Editing an antibody Fv against a Streptomyces PRC-barrel protein

Our target is a PRC-barrel domain containing protein from Streptomyces: MSDSSRGQAPHGTAPPDAAEAKVDDLGVGALVVDESRQRLGRIMGCYLSRVHLRPPQGGTEWQVSPEYVRPARPEEIVSVPSQTRGRTS

Our starting Fv, numbered sequentially along each chain, is: VH: EVKLEESGGGLVQPGGSMKLSCATSGFTLSDYIMDWVRQSPEKGLEWVAEIDSKDNRGATYYAESVKGRFTISRDDSKRRVYLQMNTLRAEDTGIYYCTGNTNIDYPFAYWGQGTLVTVSA VL: DVVMTQTPLSLPVSLGNQASISCRSSQSLSKFSPTAQRHWYLQKPGQSPKLLIYKVSNRFSGVPDRFSGSGSGTDFTLKISRVEAEDLGVYFCSQVTSSSLTFGSGTKLEIK

Here is the predicted structure of the unmutated complex.
Amino acid sequence: MSDSSRGQAPHGTAPPDAAEAKVDDLGVGALVVDESRQRLGRIMGCYLSRVHLRPPQGGTEWQVSPEYVRPARPEEIVSVPSQTRGRTS
Amino acid sequence: EVKLEESGGGLVQPGGSMKLSCATSGFTLSDYIMDWVRQSPEKGLEWVAEIDSKDNRGATYYAESVKGRFTISRDDSKRRVYLQMNTLRAEDTGIYYCTGNTNIDYPFAYWGQGTLVTVSA
Amino acid sequence: DVVMTQTPLSLPVSLGNQASISCRSSQSLSKFSPTAQRHWYLQKPGQSPKLLIYKVSNRFSGVPDRFSGSGSGTDFTLKISRVEAEDLGVYFCSQVTSSSLTFGSGTKLEIK
Repeated sequence: MSDSSRGQAPHGTAPPDAAEAKVDDLGVGALVVDESRQRLGRIMGCYLSRVHLRPPQGGTEWQVSPEYVRPARPEEIVSVPSQTRGRTS
Repeated sequence: EVKLEESGGGLVQPGGSMKLSCATSGFTLSDYIMDWVRQSPEKGLEWVAEIDSKDNRGATYYAESVKGRFTISRDDSKRRVYLQMNTLRAEDTGIYYCTGNTNIDYPFAYWGQGTLVTVSA
Repeated sequence: DVVMTQTPLSLPVSLGNQASISCRSSQSLSKFSPTAQRHWYLQKPGQSPKLLIYKVSNRFSGVPDRFSGSGSGTDFTLKISRVEAEDLGVYFCSQVTSSSLTFGSGTKLEIK
């Protein structure tokens, strides 16, 4: 029961929820780590007060509470983002 | 082979309490995001509550209309999900469905047959 | 909050004809929720809802290819190219945003 699902009617200026704040700060498309799973992901947005991530090369999305999301460090993204798999097969 | 089976519905007076159960089989419940969705003639389909998978520590989320009155919980060893409903109101009347998924791209992928809750004096 | 306007509420159709069902959200996509999380469900008489289309245009497993979804912005549409008797029932759209999950009021597809 986090403040991220406040649901207060936005009659005026309600504070942004934590997931929206996280996405605003880091940006859609940012590479991040889900610390609850120790898993690298790319921010797709937030839905129902949870951050949605996708594997960096694409695939099935998963959700994570915003408190577990942090920017990836350079060493965590050292693998070349080579997307030329057709060239190697 | 995925099976969800709700039980525990019935007639209850306003202000009363009721606990719904969802028996699951054909999958590893701890991997699943589980929700309750209700249906009434007046409001149609309405999301009620969600409990996340073990990987997200079973975090819970509630529709504003039920916050503070309803509690979703899970017992992965018994393969069950529960909805404790307190301080019931006439507008809580409806068919309550248990739903689940492991892939957020497929929300509400699997549904049970529902259990009827009637809140009436 | 978010209002989902589903049209028409009742859609009589002859078997073999095309059907088109529309859904409009009162909330635009935002920078927080830029990917359309918009889905379609079918509830046949006496049954629970079943997922048909997820994320605007993707058919769920086992859904025939006569079902298609499209849309952008606040509007999205379900089309059935050749209606069959098994397609009859109530169709619901849904949308998930950063703060809400809402279903449309339903469209009853029935024989003309």

Every structure and outcome here is a computed prediction, and nothing has been measured.

We begin by changing VH Asn56 to Gly in CDR-H2, where the asparagine hydrogen-bonds to target Arg37 and the backbone of Gln63. With this edit, the binder's hold is predicted to tighten. Glycine only grazes Arg37, but neighboring VH Arg57 now bonds to the backbone of target Ser36, so a more pliable loop may settle better. This becomes the parent, the design we build on.

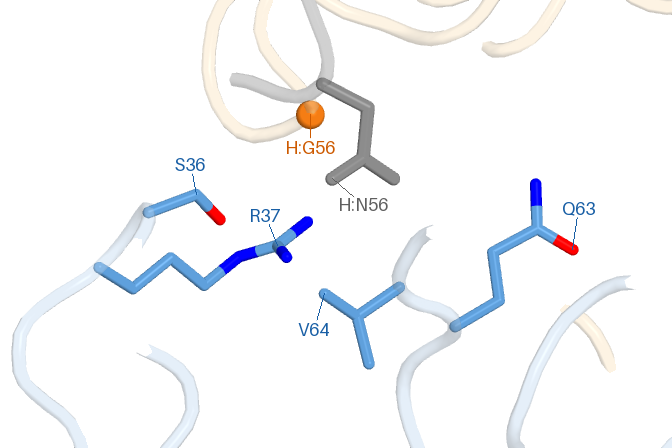
VH Asn56 to Gly near target Ser36, Arg37 and Gln63, with old side chain gray, new orange and target blue. Only one of the repeated predictions is pictured each time, with dashes for its possible hydrogen bonds; the text goes by what most predictions agree on, which may be fewer bonds.

Next come VH Glu50 to Trp, VL Phe32 to Asn and VL Thr97 to Ile. The glutamate pairs with target Arg50, the phenylalanine lies against Glu20 and Asp24, and the threonine bonds to Leu48, backbone to backbone. Binding is likely to be far poorer. The pose shifts, and despite new hydrogen bonds from the asparagine, the salt bridge and the Leu48 bond vanish. Either loss could matter.

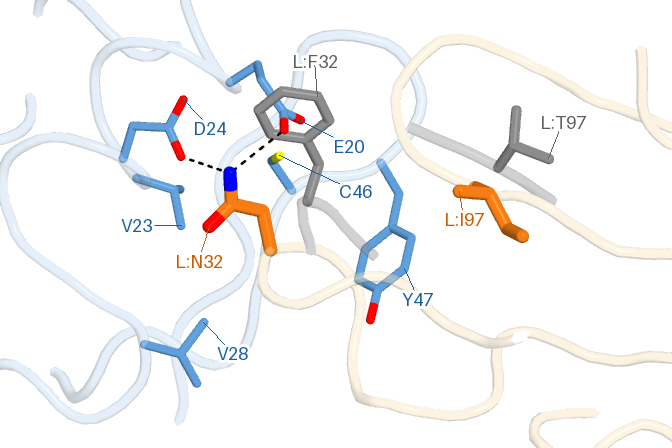
VL Phe32 to Asn and VL Thr97 to Ile near target Glu20, Asp24 and Tyr47.

Now take VH Glu50 to Asp, VH Asp55 to Ser and VL Phe32 to Leu. The original acids pair with target Arg50 and Arg37, and the ring meets Glu20 and Asp24. Predicted binding is sharply down against the parent. No reliable pose emerges, so contacts cannot tell us why.

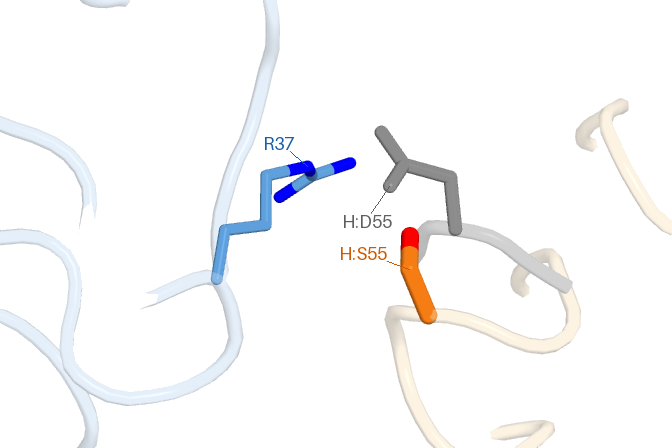
VH Asp55 to Ser, overlaid on the parent's pose, near target Arg37.

This step combines VH Ile104 to Tyr and VH Pro107 to Tyr in CDR-H3 with VL Thr35 to Leu. The isoleucine touches target His52, Glu61, Trp62 and Gln63, the proline has no steady partner, and the threonine's backbone bonds to Tyr47. In this variant, modelled binding is stronger than in the parent. VH Tyr104 hydrogen-bonds to target Arg37, and unedited VH Tyr106 gains contacts with target Tyr47 and His52. The other new residues make little contact, though they might shape the loops. All three edits carry forward and share the credit.

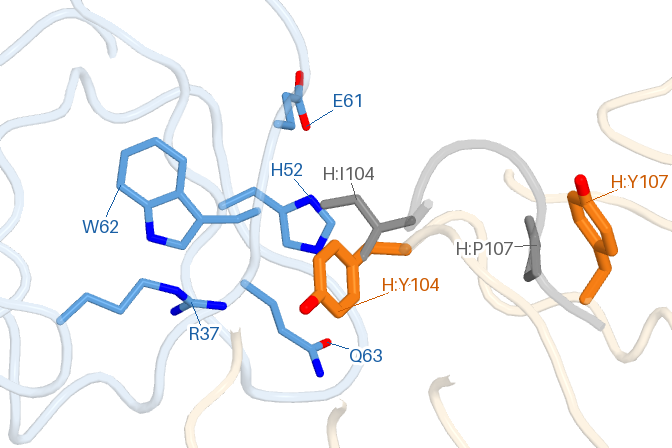
VH Ile104 to Tyr and VH Pro107 to Tyr near target Arg37, Trp62 and Gln63.

We then try VH Tyr106 to Arg, VL Ser99 to Tyr and VL Ser100 to Thr. The original tyrosine rests on target Tyr47, Leu48 and His52 and hydrogen-bonds to His52 and Gln63; the serines touch Asp17 and, faintly, Leu48. Versus the parent, this is probably a much weaker binder. The arginine loses Tyr47 and His52 and sits near target Arg50, suggesting both lost packing and charge repulsion.

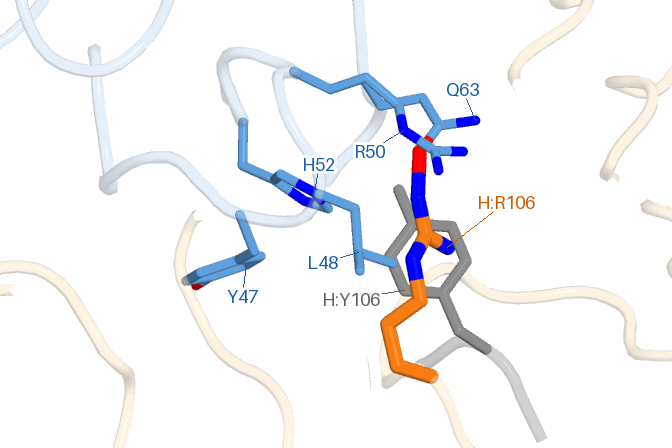
VH Tyr106 to Arg near target Tyr47, Arg50 and His52.

Consider VH Tyr106 to Pro alone, replacing that same ring on target Tyr47, Leu48 and His52. The predicted verdict is a severely impaired binder. There is no trustworthy pose to inspect, but proline has neither an aromatic face nor a hydroxyl, and it may distort the loop.

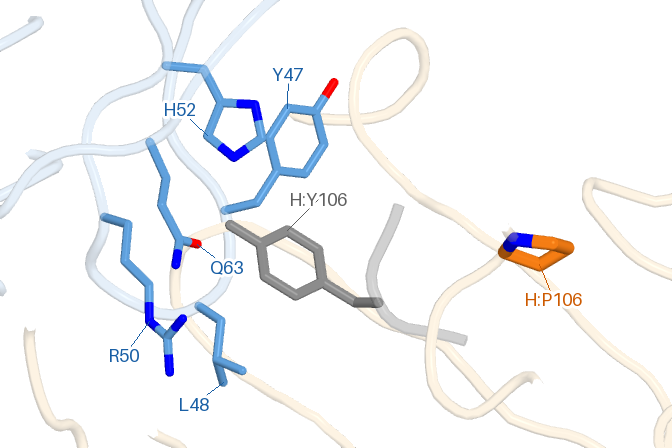
VH Tyr106 to Pro, overlaid on the parent's pose, near target Tyr47, Leu48 and His52.

Nearby we change VH Tyr104 to Thr. This tyrosine bonds to target Arg37 and leans on Trp62 and Gln63. With threonine present, the hold is expected to loosen. Only the Gln63 contact survives, presumably because the side chain is too short to span the site.

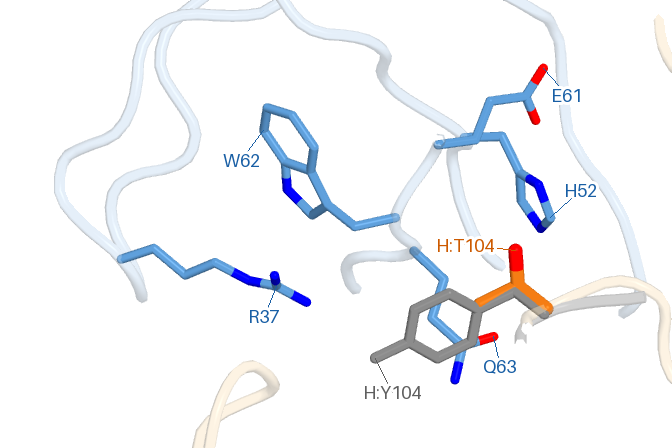
VH Tyr104 to Thr near target Arg37, Trp62 and Gln63.

On VL, we make Phe32 to His, Gln37 to Ile and Val96 to Phe. The original ring covers target Glu20, Val23, Asp24 and Cys46, the glutamine meets Tyr47, and the valine Leu48. Binding is likely to be much poorer. Those contacts persist, and histidine even bonds to Asp24, but VH Trp47 leaves target Leu48 and VL Ser99 leaves target Asp17. Crowding around Leu48 is possible, though the contacts hardly explain so large a drop.

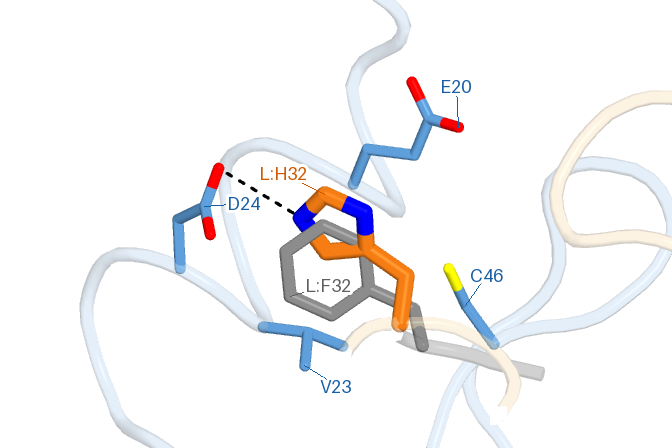
VL Phe32 to His near target Glu20, Val23, Asp24 and Cys46.

Back on VH, we make Tyr104 to Pro, Tyr106 to Phe and Tyr107 to Leu. The first tyrosine bonds to target Arg37, the second to His52 and Gln63, and the third has no lasting contact. Computed binding is down against the parent. The pose moves, proline meets target His52, Glu61 and Trp62, and the phenylalanine finds no steady partner. Losing the tyrosines' hydrogen bonds plausibly contributes.

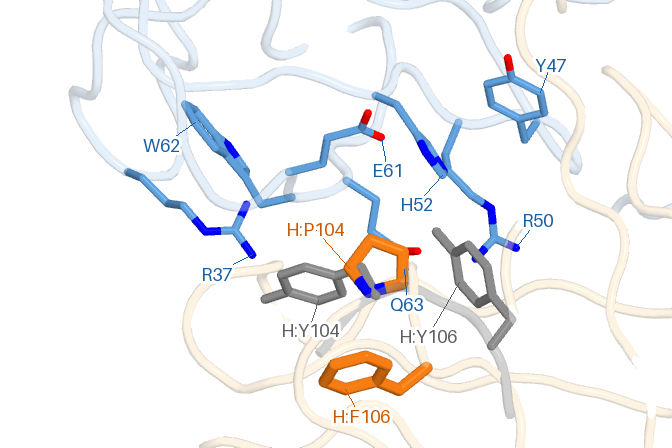
VH Tyr104 to Pro and VH Tyr106 to Phe near target Arg37, His52 and Trp62.

In CDR-H1 we change VH Ser30 to Asp, at a position clear of the target. In this variant, modelled binding is about as strong as in the parent, which we keep. The aspartate also touches no target residue, so its charge is probably too distant to matter.

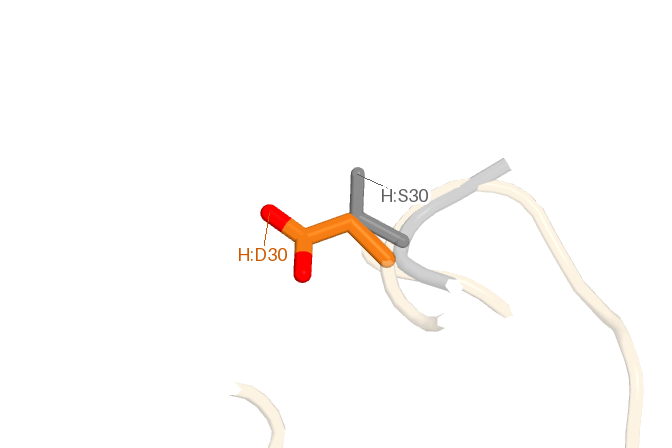
VH Ser30 to Asp, with no target residue near enough to draw.

Next are VH Tyr106 to Leu, VL Ser30 to Glu and VL Ser33 to Glu. The tyrosine bonds to target His52 and Gln63; of the serines, only the second touches the target, at Tyr47. Versus the parent, this is probably the weaker binder. Leucine keeps Tyr47 and Leu48 but loses both hydrogen bonds, while the glutamates add no contacts. Greasy packing alone may be insufficient, although the added charges could also count.

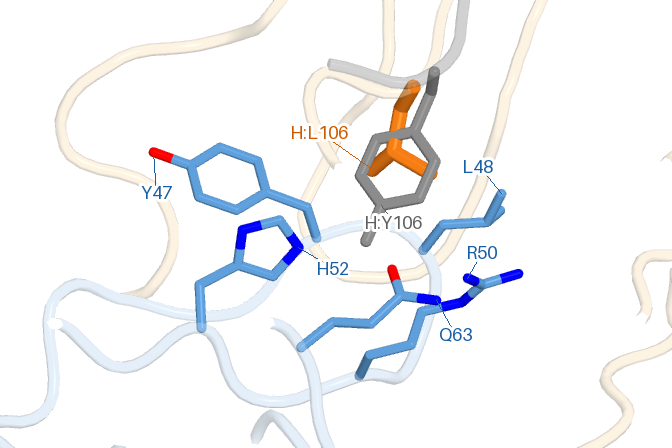
VH Tyr106 to Leu near target Tyr47, Leu48 and His52.

Now we combine VH Asp55 to Tyr, VH Tyr104 to Val and VL Thr97 to Ile. Both original VH residues engage target Arg37, and the threonine bonds to the backbone of Leu48. The computed verdict is a greatly impaired binder. The new tyrosine keeps a backbone bond to Arg37, and valine packs around target Trp62. But Arg37 loses its salt bridge and its bond from CDR-H3, and the Leu48 bond goes too, losses that may add up.

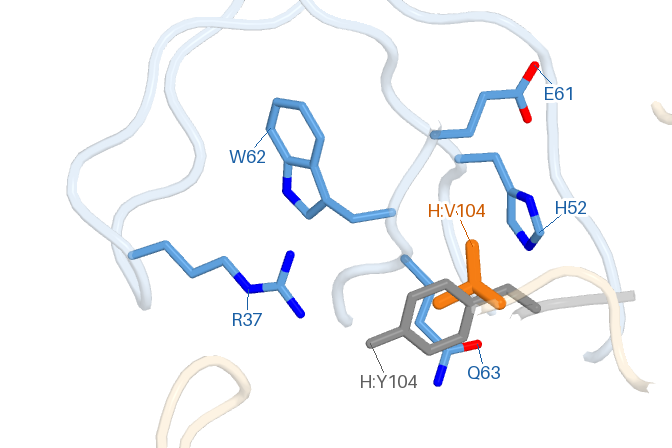
VH Tyr104 to Val near target Arg37, Trp62 and Gln63.

What about VH Tyr104 to Phe alone? The tyrosine, remember, contacts target Arg37, Trp62 and Gln63. With this edit, the hold is predicted to loosen greatly. Phenylalanine lies against target His52, Glu61, Trp62 and Gln63 but makes no bond to Arg37. Since the residues differ only by a hydroxyl, that bond looks important, though this does not explain why threonine costs less.

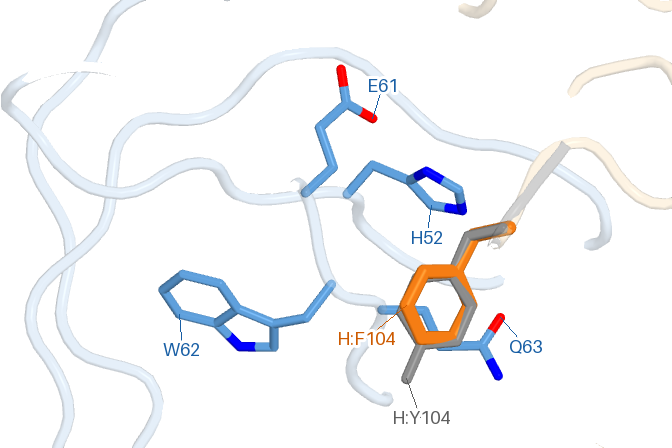
VH Tyr104 to Phe, with the parent overlaid on the new pose, near target His52, Glu61, Trp62 and Gln63.

We next change VH Gly56 to Asn, where glycine just brushes target Arg37. Binding is likely to be far poorer. Asparagine hydrogen-bonds to Arg37, yet VH Arg57 stops packing there. As in the first step, the loop's freedom seems worth more than a direct bond.

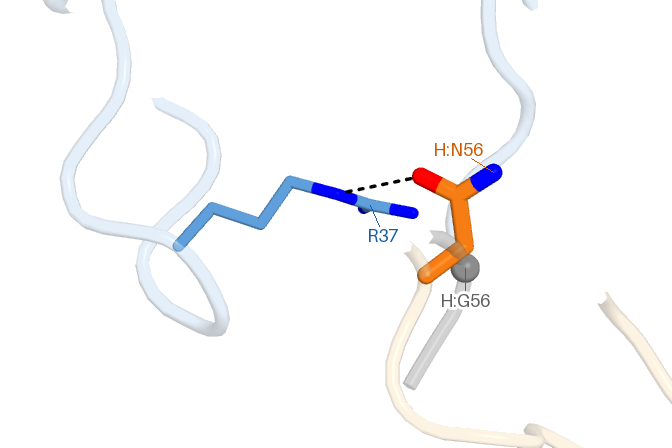
VH Gly56 to Asn, with the parent overlaid on the new pose, near target Arg37.

Take VH Asp105 to Pro, VH Tyr106 to Phe and VL Ser98 to Arg. The aspartate has no steady contact, and the tyrosine bonds to target His52 and Gln63. The serine, in CDR-L3, bonds to target Glu20 and pairs backbones with Leu48 and Ser49. Predicted binding is steeply down. Arginine gains a salt bridge to Glu20, but the pose shifts, and that backbone pairing, the tyrosine's bonds and the VH Asp55 salt bridge all disappear. One new charge pair probably cannot repay that.

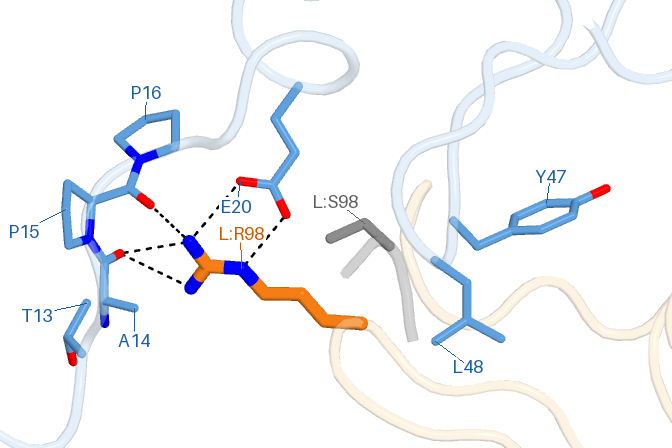
VL Ser98 to Arg near target Ala14, Pro15, Glu20 and Leu48.

Next door we change VL Ser99 to Thr, where serine touches target Asp17. In this variant, computed binding roughly matches the parent, which stays. Threonine also reaches target Glu20, and VH Asp55 gains a salt bridge to target Arg39, while VL Val96 leaves target Leu48. These changes may cancel.

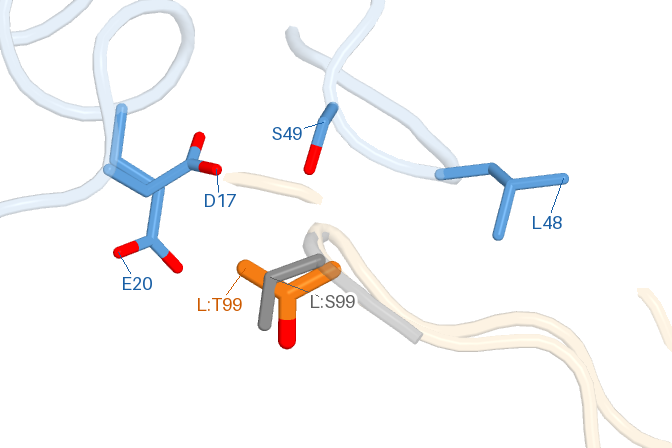
VL Ser99 to Thr near target Asp17 and Glu20.

In CDR-L1 we try VL Phe32 to Trp. The phenylalanine covers target Glu20, Val23 and Asp24 and shares a backbone bond with Cys46. Versus the parent, this is probably an equally good binder, and it is not carried forward. The larger ring adds target Val28 and Gly45, perhaps offsetting the loss of that backbone bond.

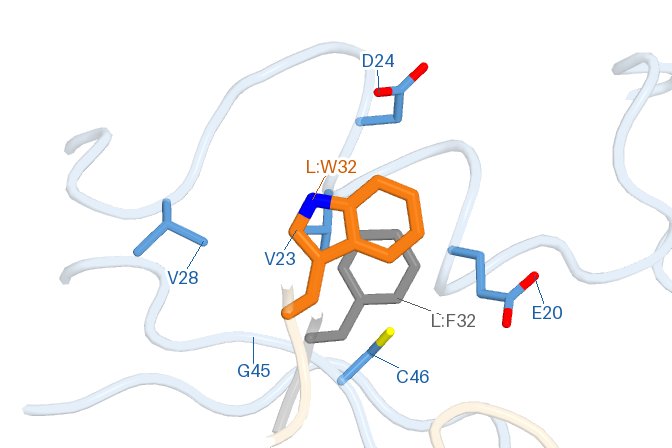
VL Phe32 to Trp near target Val23, Val28, Gly45 and Cys46.

Now come VH Arg57 to Thr, VH Tyr104 to Val and VL Ser98 to Arg. The original residues bond, respectively, to target Ser36, to Arg37, and to Glu20, Leu48 and Ser49. The predicted verdict is a heavily impaired binder. The new arginine pairs with Glu20 and keeps the backbone bonds, but threonine and valine only pack, and VL Phe32 loses its bond to target Cys46. The missing tyrosine may well contribute, given the single edits there.

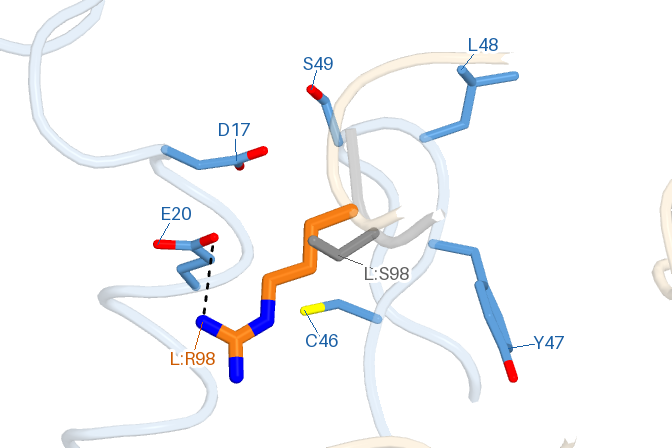
VL Ser98 to Arg near target Glu20, Leu48 and Ser49.

The best design therefore carries VH Asn56 to Gly, VH Ile104 to Tyr, VH Pro107 to Tyr and VL Thr35 to Leu. It has a confidently modelled interface and is predicted to bind far better than the start: VH: EVKLEESGGGLVQPGGSMKLSCATSGFTLSDYIMDWVRQSPEKGLEWVAEIDSKDGRGATYYAESVKGRFTISRDDSKRRVYLQMNTLRAEDTGIYYCTGNTNYDYYFAYWGQGTLVTVSA VL: DVVMTQTPLSLPVSLGNQASISCRSSQSLSKFSPLAQRHWYLQKPGQSPKLLIYKVSNRFSGVPDRFSGSGSGTDFTLKISRVEAEDLGVYFCSQVTSSSLTFGSGTKLEIK

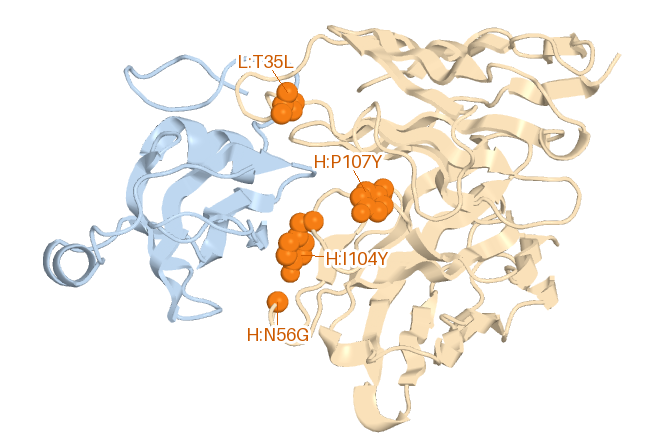
The whole complex, with target pale blue, binder pale orange and side chains that differ from the start as orange spheres.

So what does this target want? The predictions favor tyrosines at VH 104 and VH 106, side chains that both pack and hydrogen-bond, one reaching target Arg37 and the other His52 and Gln63. They favor glycine over asparagine at VH 56. They also support keeping VH Glu50 and VH Asp55 opposite target Arg50 and Arg37, though those acids are only changed alongside other edits.

On VL, the favored design places a large aromatic at position 32, where Phe and Trp fare alike, and pairs the backbones of Thr97 and Ser98 with the target's Leu48 and Ser49 stretch. The predictions argue against disturbing that pairing, bringing positive charge near target Arg50, and above all giving up either contacting tyrosine.